Researcher: The target is a DUF2087 domain-containing protein from Streptomycetaceae, possibly a single domain of it.

Target sequence: MSAAPDTLPARTPSSASRTHSVEALFSRGRLVAIPRRPARREQLLTHLADTLFERERAYTESEVNEALRTVHEDCSALRRYLVVAGLMVRTRDGASYRRGR

Starting minibinder, 75 residues: QSPEERRHRRRIRYYERLSRRNPGNPRADFALYMAKAPYIRYIRRERAAAAAGGGGSAASLKKALKKLMKSSKND

Folding the sequences together gives this model.
């Protein structure tokens, strides 16, 4: 325990480590269940947004649902969670979605 | 089908088989999910190109996406 407090070793896991934390949520290429714990759900949602949806592109609700349905039957729940988390943003006219953060 | 589409489909079939042969293996199961994501992005890119005046493959791309959604019912 000799490390200086201000300059702790860069031991932070890579983004690959965050991907590993969500691996247990999948069976046969699909999400088993949407996590109840908010922090774990946020990790999953961030991963889904990053893998399924490109920044600077608009998507129809049907396109969003189609992509999410490849992952989970309840695509509407996932879509809602993505919007609530700010990872997807419904456009001002309500006709489309885009990546938020 | 284009060579790129065939590569995506071959990769997905490989991981489908791997997941089936290794039930409960989280790496195999997750790898299948990871193989689907680039194909979905490819389909969306090609559908956008077809809408912009490219024409010819929109129905095939729609069927491909529906197949990805349909296979989800096996879980």

Where is the site?

Modeller: It spans target helices bearing His47, Thr51, Glu66 and Thr70, and loops around Gly29 and Tyr59. The binder meets it mainly with helix 2, helped by helix 3. All structures and outcomes here are computed predictions, untested by experiment.

Researcher: What does the first trial, R41Q+M69N, do?

Modeller: Predicted binding is essentially unchanged, so the start remains the incumbent, our running best. In helix 2, Gln41 keeps arginine's hydrogen bond to the target's Thr51 backbone but loses Glu54. In helix 3, Asn69 trades target Glu66 for Thr70 and a hydrogen bond to Arg30.

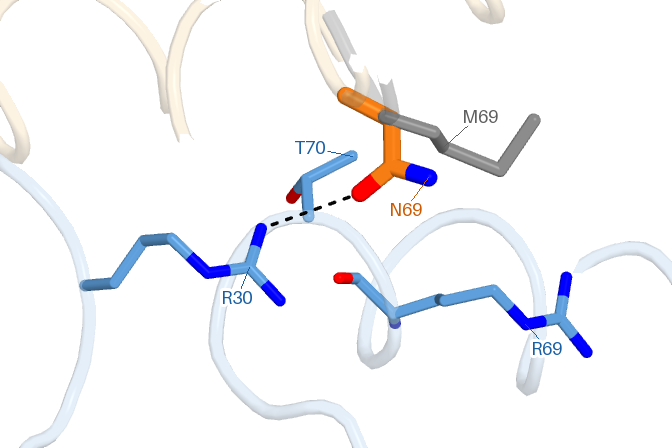
M69N near target Arg30, Arg69 and Thr70, with the old side chain gray, the new orange and target residues blue. These views use one predicted model apiece and draw its polar contacts as dashes; the text follows the consensus of the predictions, so the two can differ.

Researcher: And M34L+M69Q?

Modeller: This pair is predicted to strengthen binding greatly and is carried forward. Leu34 rests against target Pro9, whereas methionine only grazed His47. Gln69 keeps contact with target Arg69, adds Thr70, and forms backbone-mediated hydrogen bonds with Arg30 and Glu66. Glutamine plausibly suits this polar patch, though either mutation could be responsible.

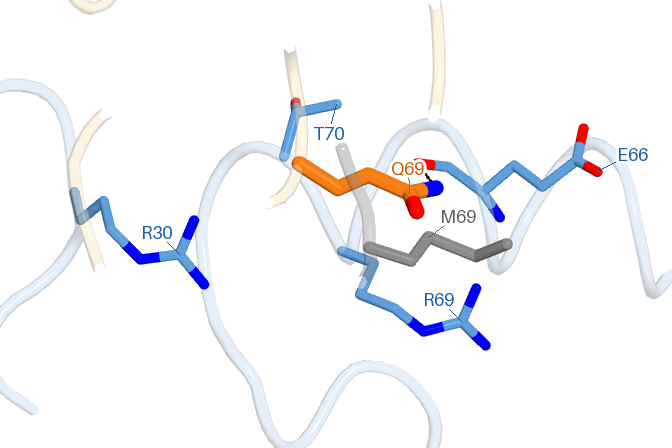
M69Q with target Arg30, Glu66, Arg69 and Thr70.

Researcher: What about Y33L+R47S?

Modeller: Binding is predicted to weaken sharply. Binder Tyr33 nestled among target Phe26, Leu48 and Val71 and hydrogen-bonded to His47, while binder Arg47 formed a salt bridge with target Glu66. Losing either could matter, but the mutant cannot be placed reliably.

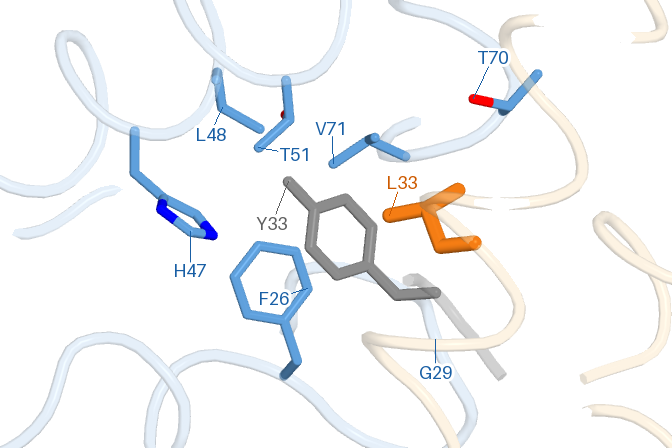
Y33L with target Phe26, His47, Leu48 and Val71.

Researcher: R41M+L68I?

Modeller: These mutations are predicted to weaken binding severely. Arg41 bonded to the target's Thr51 backbone, which methionine's side chain cannot mimic, and Leu68 lay against target Thr70. The new arrangement is too uncertain to assign blame.

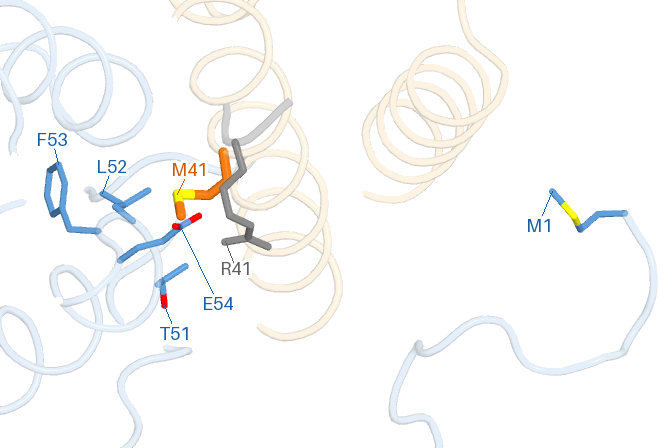
R41M with target Thr51, Leu52 and Glu54.

Researcher: How does P26K fare?

Modeller: It is predicted to strengthen binding and joins the incumbent. Proline, in helix 2, only brushed target Glu23, while lysine hydrogen-bonds to the target's Phe26 backbone. A long, flexible donor probably reaches that loop better, although binder Asp75 loses its salt bridge to target Arg28.

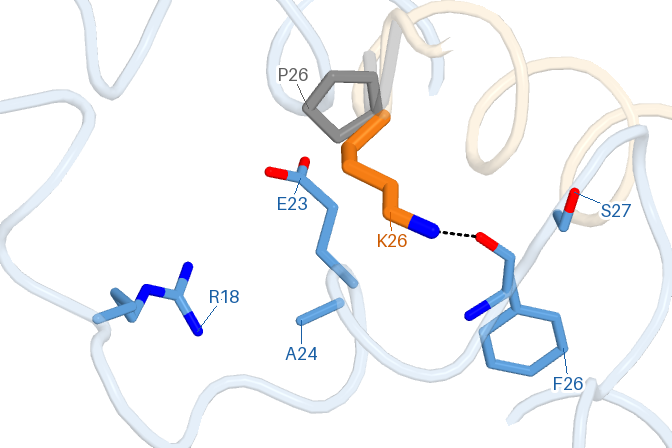
P26K with target Glu23, Ala24 and Phe26.

Researcher: And L65K+Q69K?

Modeller: Predicted binding weakens drastically, leaving no dependable bound structure. Leu65 leaned on target Glu66, and Gln69 bonded to target Arg30 and Glu66. Added positive charge may be unwelcome near the target's Arg30 and Arg69.

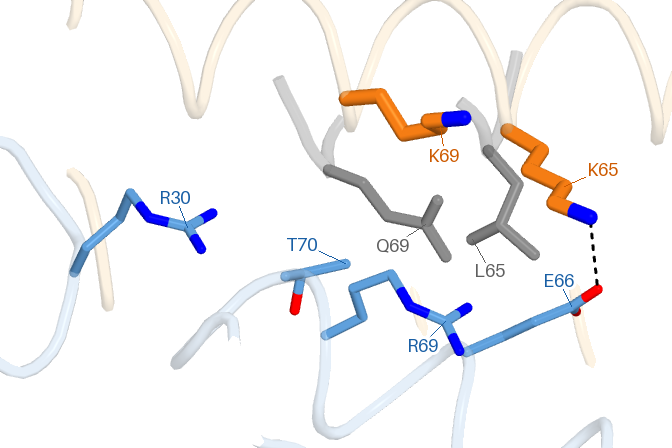
L65K+Q69K with target Arg30, Glu66, Arg69 and Thr70.

Researcher: What happens with Y33F?

Modeller: It is predicted to weaken binding. Phenylalanine keeps the ring contacts with target Phe26, Leu48 and Val71 but cannot hydrogen-bond to His47. Only the hydroxyl is removed, which suggests that this pocket rewards a polar group as well as a ring.

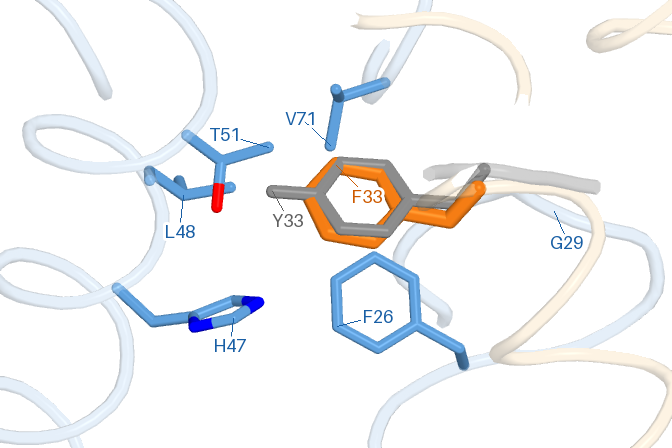
Y33F with target Phe26, His47, Leu48 and Thr51.

Researcher: L32Y?

Modeller: Predicted binding holds steady, and the incumbent stays. Tyrosine covers target Arg28 and Gly29 as leucine did, so the larger ring finds no new partner, and some packing elsewhere is lost.

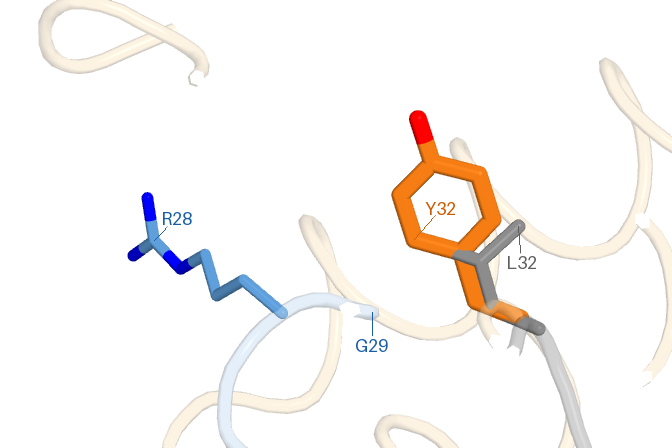
L32Y with target Arg28 and Gly29.

Researcher: And L65V?

Modeller: No real change in binding is predicted, so leucine remains. Valine still meets target Glu66 from helix 3, suggesting that a smaller nonpolar group suffices.

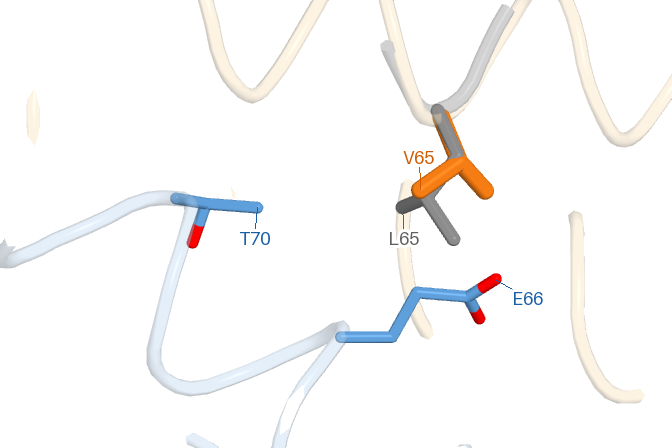
L65V with target Glu66 and Thr70.

Researcher: What does K36R+A48R give?

Modeller: Predicted binding is about level, and neither is kept. Unlike alanine, Arg48 reaches the target, forming a salt bridge with Glu63 and a hydrogen bond to the Ala58 backbone, though close to positively charged Arg57. Arg36 keeps lysine's bond to target Gly29 but loses the one to Thr70. Gains and losses may cancel.

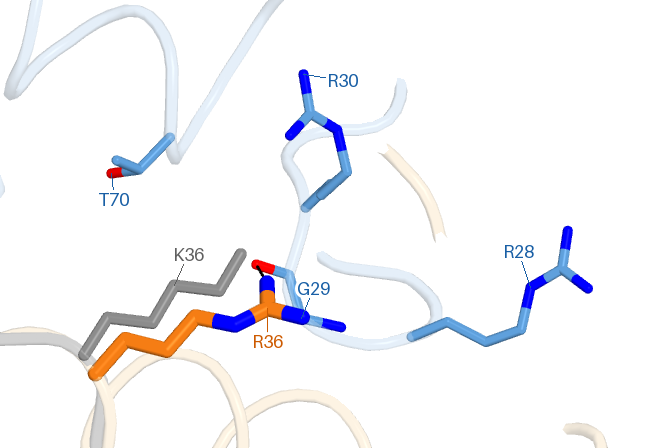
K36R with target Gly29, Arg30 and Thr70.

Researcher: R41T?

Modeller: It leaves predicted binding much the same and is set aside. Threonine hardly reaches target Glu54, where arginine rested, while binder Arg44 picks up target Phe53. The Glu54 contact seems dispensable.

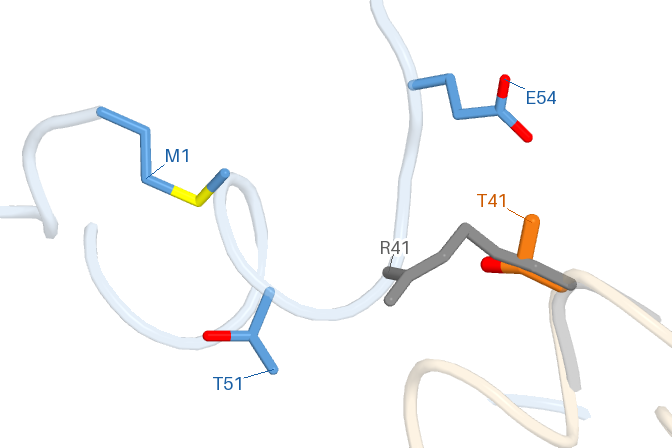
R41T with target Thr51 and Glu54.

Researcher: How about L32F+Y33H?

Modeller: Binding is predicted to be comparable, so the incumbent stands. Phe32 keeps leucine's partners, target Arg28 and Gly29. His33 loses target Leu48 and Val71 but retains the hydrogen bond to His47, consistent with a polar ring being useful here.

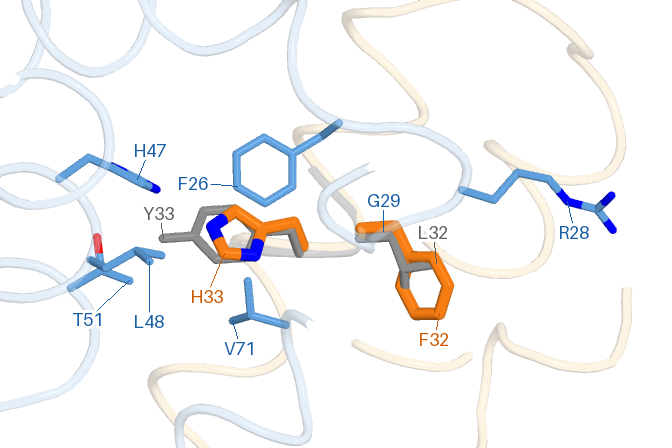
L32F+Y33H with target Phe26, Arg28, Gly29 and His47.

Researcher: And K26R+R44L?

Modeller: Predicted binding scarcely moves, and both are dropped. Arg26 exchanges the bond to target Phe26 for contact with Ala24. Leu44 loses the bond to target Leu52 but still meets Tyr59 and bonds through its backbone to Arg57. A new salt bridge from binder Arg45 to target Glu54 may compensate.

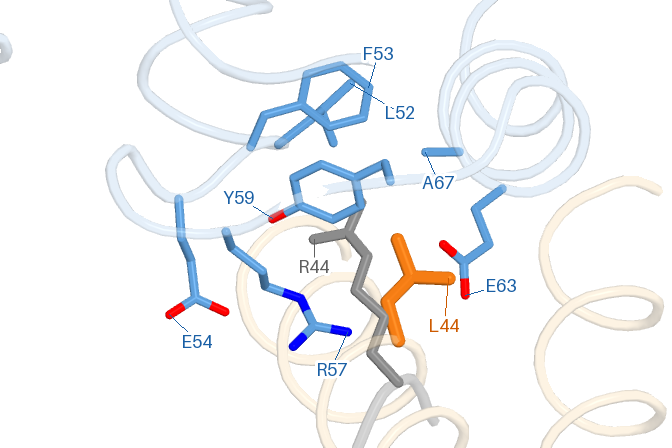
R44L with target Leu52, Arg57, Tyr59 and Glu63.

Researcher: What about R27K+K36R+I40V+A48R?

Modeller: Together they are predicted to strengthen binding, making a new incumbent. All lie in helix 2. Val40 touches target Ala67 as well as isoleucine's partner, Thr70, and Arg48 again engages target Glu63 and Ala58. Lys27 stays peripheral, while Arg36 loses lysine's hydrogen bonds and remains near target Arg30. Since K36R+A48R was neutral, R27K, I40V or both probably contribute.

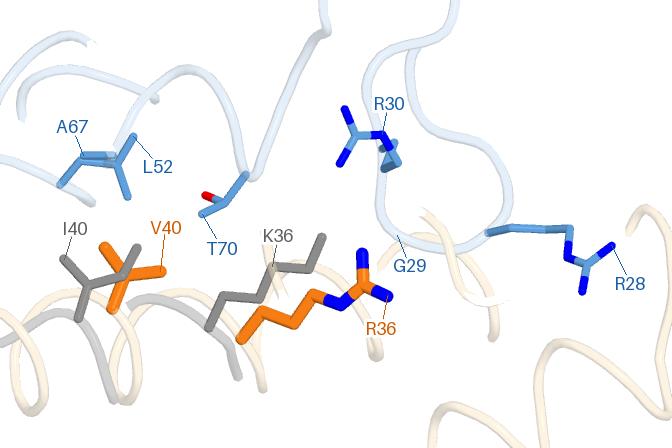
K36R+I40V with target Gly29, Arg30, Ala67 and Thr70.

Researcher: And the reversal, R48A?

Modeller: That is predicted to weaken binding, so arginine stays. Alanine gives up the salt bridge to target Glu63 and the bond to Ala58. This trial isolates Arg48 as useful in this background, where those contacts apparently outweigh repulsion from target Arg57.

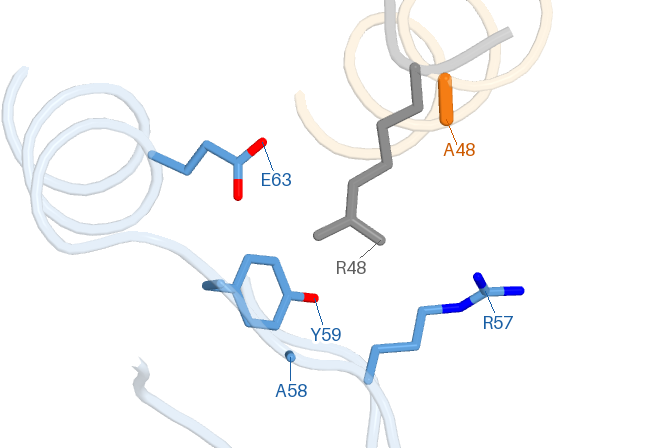
R48A with target Arg57, Ala58 and Glu63.

Researcher: A37F+S71Y?

Modeller: A large weakening of binding is predicted. Phe37 presses against target Thr51 and Leu52, which alanine only skimmed. Tyr71, in a loop, finds no stable partner where serine grazed target Arg30. Binder Val40 and Leu68 both lose target Thr70, so the added bulk may shift the helices.

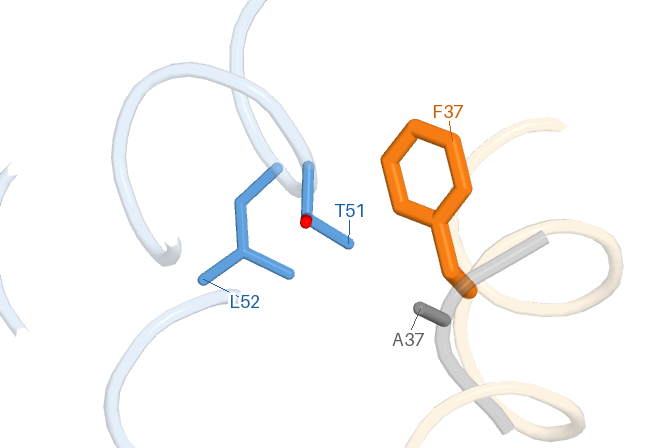
A37F with target Thr51 and Leu52.

Researcher: What does D29N+R48F do?

Modeller: It is predicted to weaken binding greatly. Asn29 keeps aspartate's contacts with target Ser27, Arg28 and Gly29 but removes a negative charge beside that arginine-rich loop. Phe48 loses arginine's contacts, and binder Lys26 loses its bond to target Phe26. Both mutations may contribute.

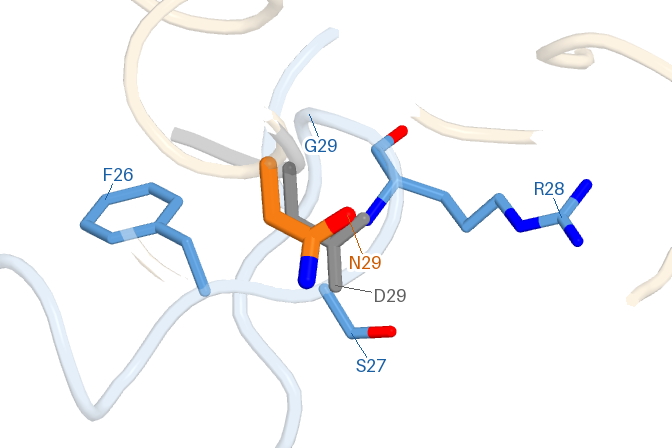
D29N with target Ser27, Arg28 and Gly29.

Researcher: Which design is best overall?

Modeller: The one carrying P26K+R27K+M34L+K36R+I40V+A48R+M69Q. It is predicted to bind far more strongly than the start, with a confidently modelled interface.

Final sequence: QSPEERRHRRRIRYYERLSRRNPGNKKADFALYLARAPYVRYIRRERRAAAAGGGGSAASLKKALKKLQKSSKND

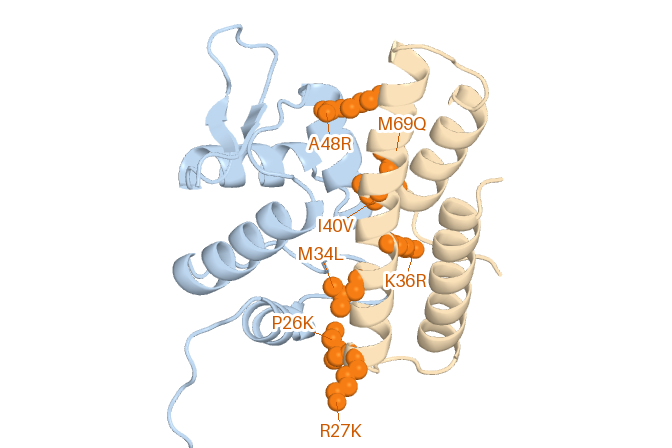
The final complex, with the target pale blue, the binder pale orange and changed side chains as orange spheres.

Researcher: What does this target want from a binder?

Modeller: The predictions favor a hydrogen-bonding ring at binder position 33, facing target His47, with Lys26 reaching the target's Phe26 backbone and Arg48 pairing with target Glu63. Binder Asp29, Phe30, Arg44 and Arg47 also line the interface, though their separate contributions are unresolved. Leu34, Val40 and Gln69 are favored as parts of combinations, while positions 32, 41 and 65 tolerate some substitution.

The predictions disfavor removing the polar group at 33 or the arginine at 48. On the less certain evidence of paired mutations, they also argue against bulky rings at 37 and 71, lysines at 65 and 69, and methionine at 41 alongside isoleucine at 68.